Client: A tryptophan stands out on one of the target's helices, with a tyrosine and a proline in the same site. The target is a GP-PDE domain-containing protein from Bacillales, and the binder is a 63-residue minibinder.

Target sequence: MDAEGRKCFPFITAHTGCMETLDNTLDAVRMGIKLGADIVEDDVRVTKDGIPILAHDDIWTTAAGRSISISEMSFVELKNVEVAVDYAGKRGSMTFSTLEEMLRLIKPSGAIANLDLKVDEAVDAAAELVHRLGMLEQVFLSGCERERALLAQRRQPQLRKLLNADIRLFRTSPYELAVEQTCREALEASCFGINIYHEIVTPWFMERAHASGLPVYVWTVNETRLMERFADLGVASITARNVQALADLKQERAIEA

Starting binder: MDFDSEEDIIFKLRLRILNNAAYAYEERAKGSPDSPEYLKVIRDTWARTKNMSIEELREVLKQ

The predicted pose of the binder on its target:
Amino acid sequence: MDAEGRKCFPFITAHTGCMETLDNTLDAVRMGIKLGADIVEDDVRVTKDGIPILAHDDIWTTAAGRSISISEMSFVELKNVEVAVDYAGKRGSMTFSTLEEMLRLIKPSGAIANLDLKVDEAVDAAAELVHRLGMLEQVFLSGCERERALLAQRRQPQLRKLLNADIRLFRTSPYELAVEQTCREALEASCFGINIYHEIVTPWFMERAHASGLPVYVWTVNETRLMERFADLGVASITARNVQALADLKQERAIEA
Amino acid sequence: MDFDSEEDIIFKLRLRILNNAAYAYEERAKGSPDSPEYLKVIRDTWARTKNMSIEELREVLKQ
């Protein structure tokens, strides 16, 4: 609680592509670090030969217009492929970066890497890299709904992870039952908290999650008014593309304290 | 993650109605989020919106 009776300010998580950088690039990682994010998030997929890379989707369109699949290519095949992307409303291109390149930027920064897994193969692939770099205390996993969270707990119990709340459960179930099941799934898989789409979170949700000992990480919140609301709710982290707005709000509250 | 379908739009509108109801109850009643009345607000609001169309949900949000 601060001097106005407000909760401690949440961690700042920089979403990949923050501040209009391109998603899944090292420029996004560098921007999150530069702006003082506590946590830097990116998406992790795995090449055919087991190399973890930064990519949200499996299927991409090359600059020449051809379709490719990351899971069907070796890293050597993928390394110099340029893919078409939408960058700040304009056509652009990028090449893929490895998870190792991201982690080598994160390690000296003191930030924590949030590794948003997009495939089950990323559990072991990310873990092997994290161990080799000595970064167990500087990463955690997300992108883990129930089944991937259980897999990660069985195979890589030393890696901390969030449970990603399954929005389909909320669509199909009474709200309070979906919340109870989400908390139960997190506890069953030994998750340290819940990673959840922000509009699902009510004050009632927060009370139930906290009663279970589960911090709540919300995504993706880009408007200052919502950032204030979630800080007042006591979320543990806010994931934003607009990292500067979140950093400014944190500074404003620190001055007022 | 993409929330582009009609189903996604309905889900987001229902969540907004739910949040409005939850916050309104807390401000008016100054109550604890673990009270039986608060659970009833949450439960009834989510159930009430379950089968509404986009037009019906938007009408509720205007009020």

How does the binder meet it?

Consultant: Mainly through two helices, with the target's W204, Y175 and P203 among their partners. Residues numbered above 63 are always the target's. All structures and outcomes here are computed predictions, untested by experiment.

Client: Each trial alters the parent sequence, meaning the best binder so far. What does N19→Y do in helix 1?

Consultant: Predicted affinity is lower. N19 hydrogen-bonds to the backbone of the target's E199, whereas tyrosine lies against R229 instead. The small amide probably suits that backbone better than a long ring does.

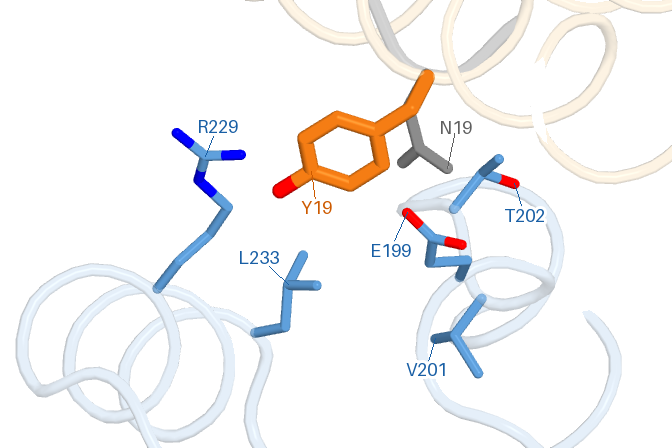
N19→Y near E199 and R229, with the old side chain gray, the new one orange and target residues blue. In every panel, a dashed line is a polar contact in that particular model; a bond that most other predictions lack is treated as absent in the text.

Client: And F11→A with A22→L, both in helix 1?

Consultant: The pair ranks far lower. F11 nestles among the target's I167, F170, R171 and I200, but alanine reaches only I167 and R171. Position 22 goes from grazing T202 and P203 to resting on T202. Lost hydrophobic contact at 11 is a plausible cause, though either change could be responsible.

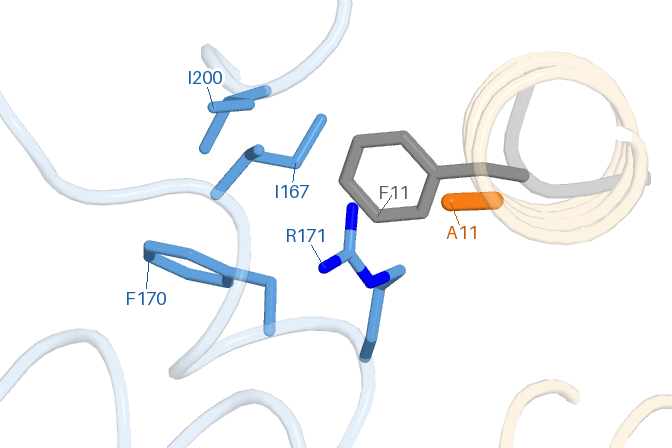
F11→A beside the target's I167, F170, R171 and I200.

Client: What about F11→W with Y38→L in helix 2?

Consultant: Predicted affinity is about the same, so the parent sequence stays. Tryptophan keeps the phenylalanine's partners, adds Y197 and hydrogen-bonds to the F170 backbone, while the binder's W46 loses its own bond there. Leucine covers P203 and W204 as tyrosine does. Extra contacts need not bring a net gain.

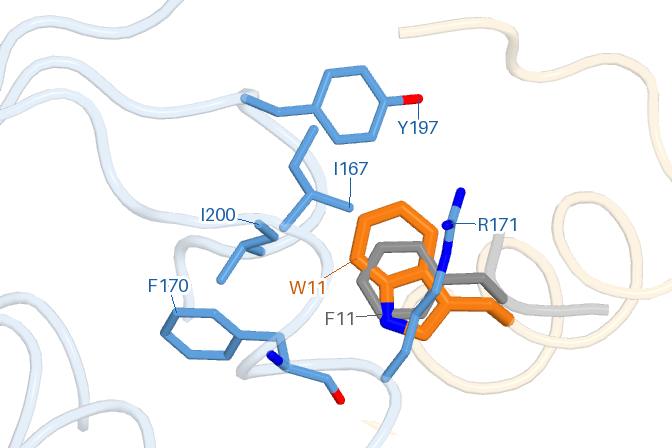
F11→W among the target's I167, F170, R171, Y197 and I200.

Client: How does F3→V fare alongside L18→I?

Consultant: It underperforms badly in silico. In the parent sequence, F3 in the opening loop lies against I167 and Y197, and L18 in helix 1 meets Y175 and T202. The variant has no reliable placement on the target, so its contacts cannot explain the drop or separate the changes.

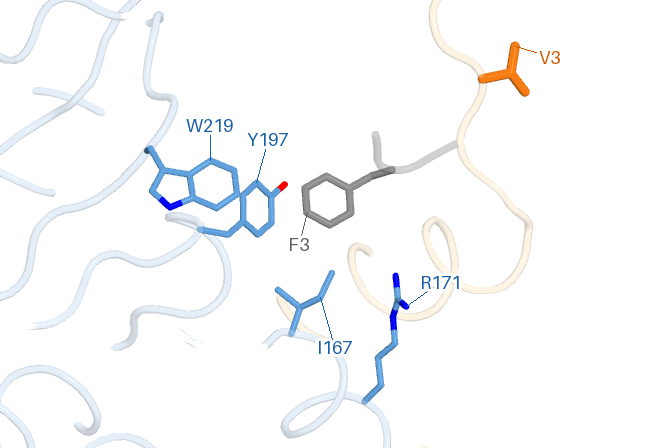
F3→V laid onto the parent sequence's pose, near the target's I167 and Y197.

Client: Suppose M1→R comes with F11→I.

Consultant: The ranking hardly moves, and neither is kept. The binder's first residue leaves W219 and merely brushes the target's H56. Isoleucine retains I167 and R171, the same partners as alanine, so reaching F170 and I200 from position 11 appears dispensable in this combination.

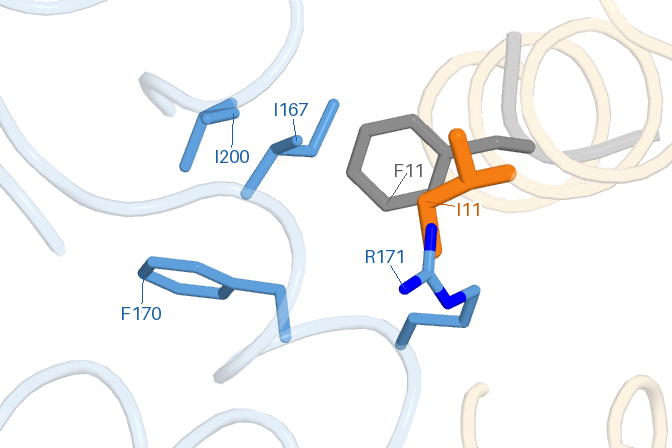
F11→I with the target's I167, F170, R171 and I200.

Client: What happens with I42→Y in helix 2?

Consultant: It is predicted to destabilize the complex severely. I42 fits against the target's Y175 and W204. Tyrosine abandons both for T202, and the binder's L18 loses Y175 and T202. The larger ring probably crowds a space suited to a compact hydrophobic group.

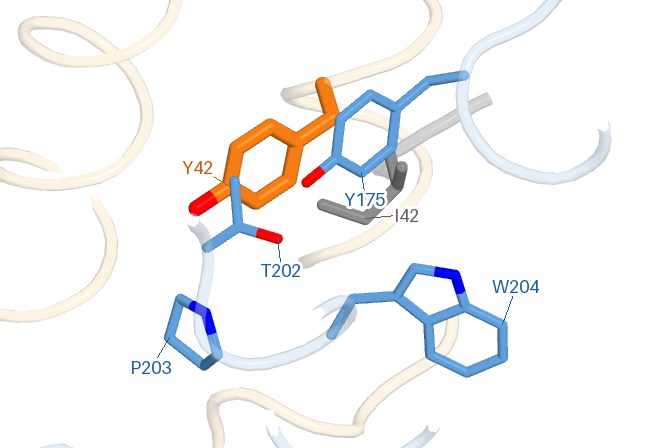
I42→Y near the target's Y175, T202 and W204.

Client: And F11→K on its own?

Consultant: Predicted affinity is much lower. The F11 contacts give way to a complex with no dependable arrangement. Chemically, a positive charge seems ill suited to a largely nonpolar patch bordered by the target's R171.

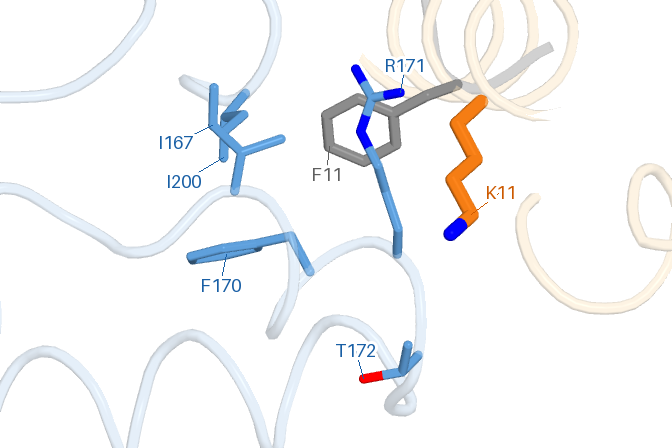
F11→K beside the target's I167, F170, R171 and I200.

Client: What does D34→S do in the loop between the helices?

Consultant: It performs about equally in silico and is not adopted. D34 sits close to the target's E207, another negative charge. Serine removes that pairing and hydrogen-bonds to E207 through its backbone, so any repulsion there seems to cost little.

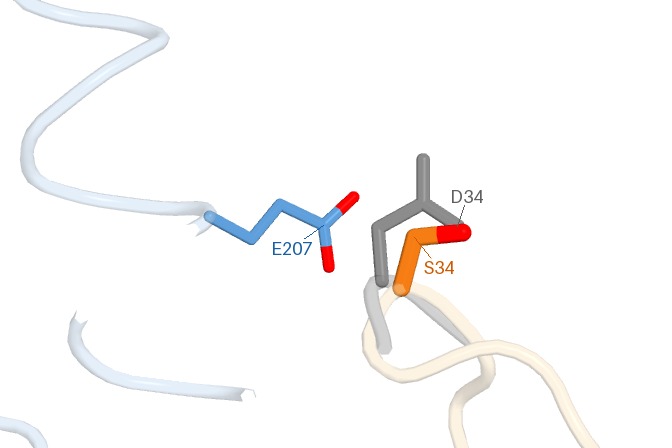
D34→S next to the target's E207.

Client: How about L15→R in helix 1?

Consultant: That ranks much lower. L15 touches the target's Y197, E199 and I200. Arginine hydrogen-bonds to the E199 and I200 backbones, but the binder shifts and L18 loses Y175 and T202. The new polar contacts apparently cannot repay the disturbed hydrophobic fit.

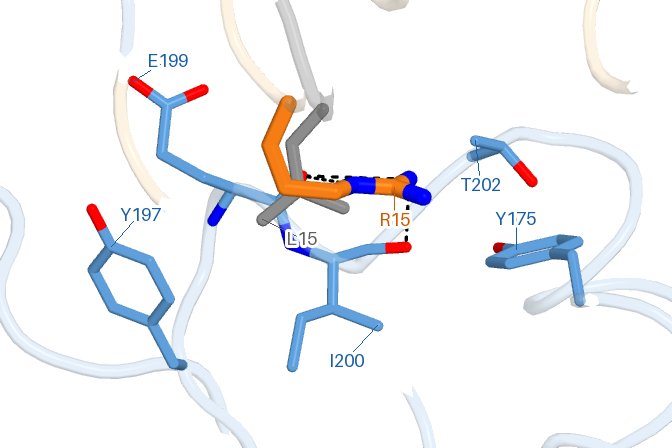
L15→R near the target's Y197, E199 and I200.

Client: And Y23→R, further along that helix?

Consultant: Predicted affinity is essentially unchanged, and the parent sequence stands. Y23 rests against P203, R229 and L233, while arginine gives up that packing and sits near the like-charged R229. This suggests that position 23 contributes little.

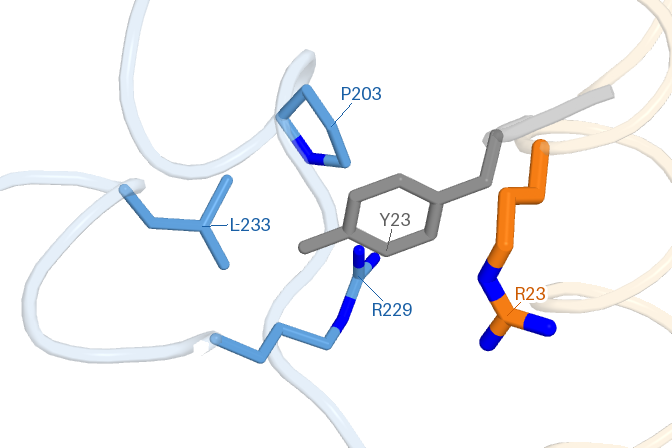
Y23→R with the target's P203, R229 and L233.

Client: What follows from W46→L in helix 2?

Consultant: The change is predicted to destabilize the complex greatly. W46 lies against the target's P174 and Y175 and hydrogen-bonds to the backbones of F170 and S173. Leucine, smaller and lacking a side-chain donor, keeps only Y175.

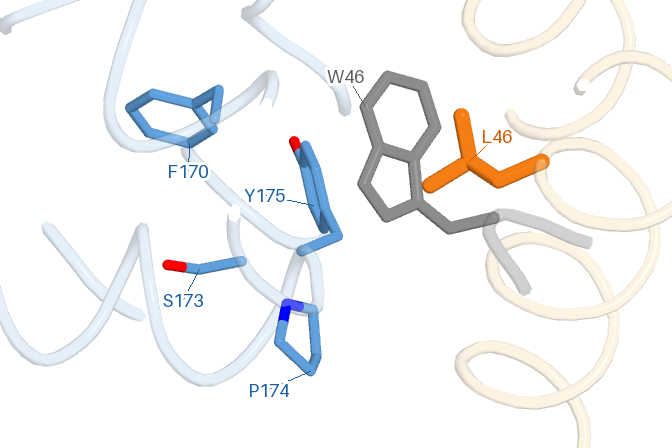
W46→L beside the target's F170, S173, P174 and Y175.

Client: And W46→F?

Consultant: It also ranks far lower. Phenylalanine likewise retains only Y175, and as with leucine, the binder's F11 loses I200. An aromatic ring alone seems insufficient: tryptophan's breadth, its ring NH or both probably matter.

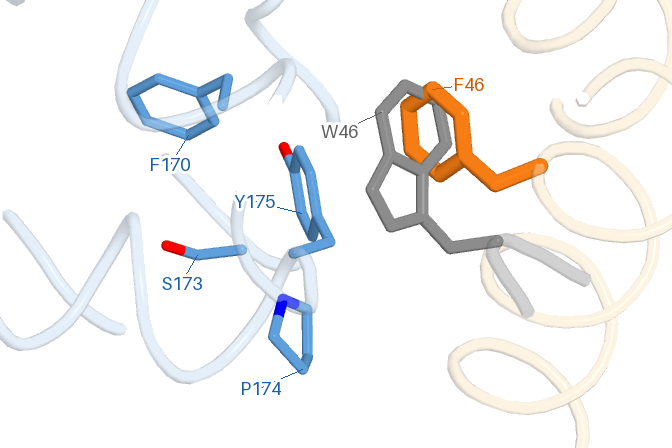
W46→F beside the target's F170, S173, P174 and Y175.

Client: What does L18→V do alone?

Consultant: Predicted affinity is far lower. Leucine spans the target's Y175 and T202, but with valine the binder's position becomes uncertain. Valine is shorter and, like the isoleucine tried earlier, branches near the backbone, which may suit both the helix and this contact poorly.

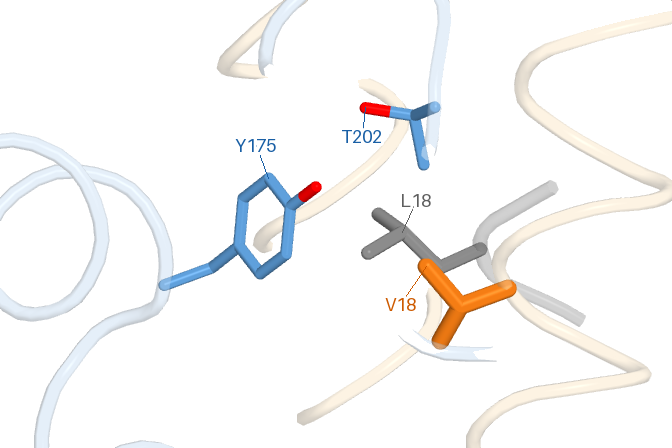
L18→V near the target's Y175 and T202.

Client: How does Y38→F compare?

Consultant: It outperforms the parent sequence in silico and is carried forward. Both rings lie against the target's P203 and W204, so dropping the hydroxyl may suit this nonpolar surface. Leucine's neutral result here came with another change. Elsewhere, N19 gains T202 while F3, E7 and L15 lose contacts, so the contacts alone do not explain the gain.

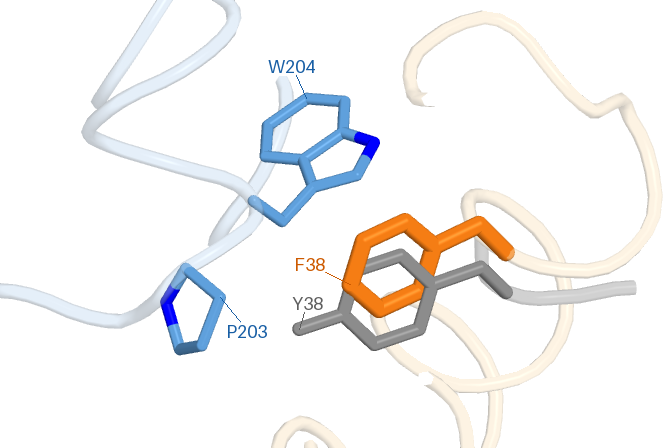
Y38→F against the target's P203 and W204.

Client: With F38 in place, what about L15→Y and R43→Q?

Consultant: Together they rank lower. Tyrosine keeps E199 and I200, adds F170 and Y175, and hydrogen-bonds to the F170 backbone. In helix 2, glutamine replaces the salt bridge to E176 with a hydrogen bond. L18 loses Y175 and T202, as with arginine at 15, hinting at crowding, though neither change is isolated.

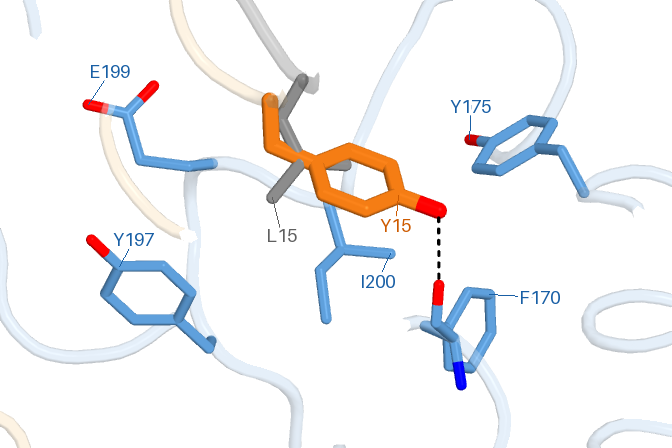
L15→Y among the target's F170, Y175, E199 and I200.

Client: And E26→L in helix 1 with R43→K?

Consultant: This pair is predicted to stabilize the complex, and both changes join the parent sequence. Leucine touches P203 as glutamate does, perhaps a better match for proline's nonpolar ring. Lysine stays against E176 without the salt bridge, which therefore seems dispensable. Neither change can take the credit alone.

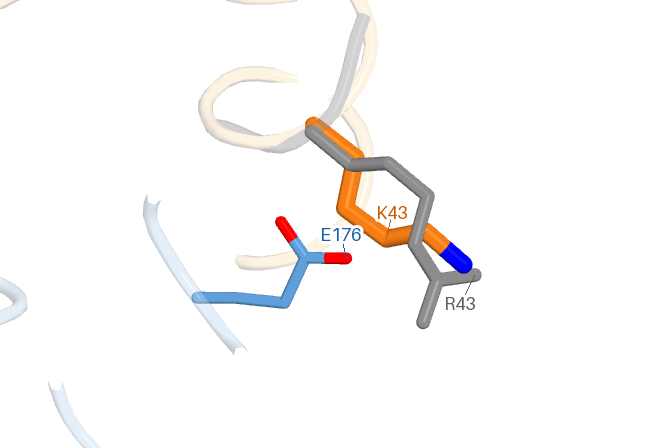
R43→K next to the target's E176.

Client: What about L18→V with D34→E?

Consultant: The combination underperforms by a wide margin in silico. Valine holds no consistent contact in place of leucine's Y175 and T202, and W46 loses P174 and its bond to S173. Glutamate stays near E207 and adds a salt bridge to R208. Given its result alone, valine is the likely cause.

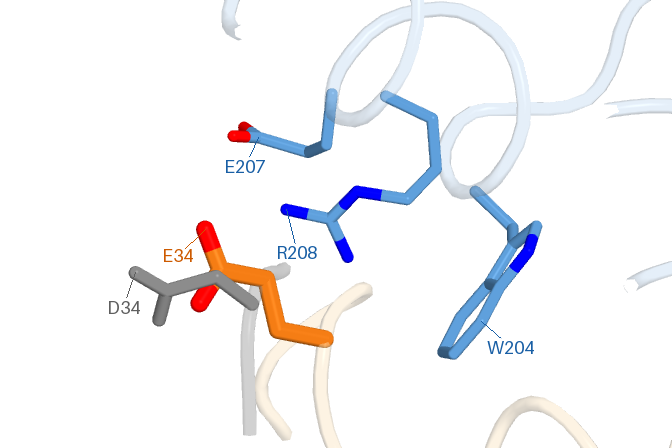
D34→E near the target's W204, E207 and R208.

Client: Which design comes out best overall?

Consultant: The one carrying E26→L, Y38→F and R43→K. It ranks far higher than the start, and its interface is predicted with confidence.

Final binder: MDFDSEEDIIFKLRLRILNNAAYAYLERAKGSPDSPEFLKVIKDTWARTKNMSIEELREVLKQ

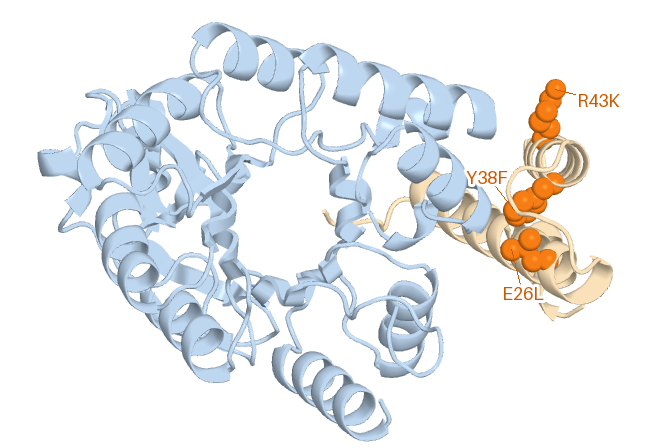
The final complex, with the target pale blue, the binder pale orange and side chains that differ from the start as orange spheres.

Client: So what does this target want from a binder?

Consultant: The predictions favor a close hydrophobic fit around the target's Y175, T202, P203 and W204. On the binder, that means leucine at 18, a compact isoleucine at 42, phenylalanine at 38 and tryptophan at 46, which also bonds to the target's backbone. They favor a sizeable nonpolar residue at 11, leucine at 15 and asparagine at 19 for its backbone hydrogen bonds. Leucine at 26 and lysine at 43 are supported as a pair, while 23 and 34 appear tolerant.

They disfavor lysine at 11, arginine at 15, tyrosine at 19 or 42, valine at 18 and smaller side chains at 46. Above all, avoid gaining a hydrogen bond or salt bridge at the expense of the hydrophobic contacts around Y175.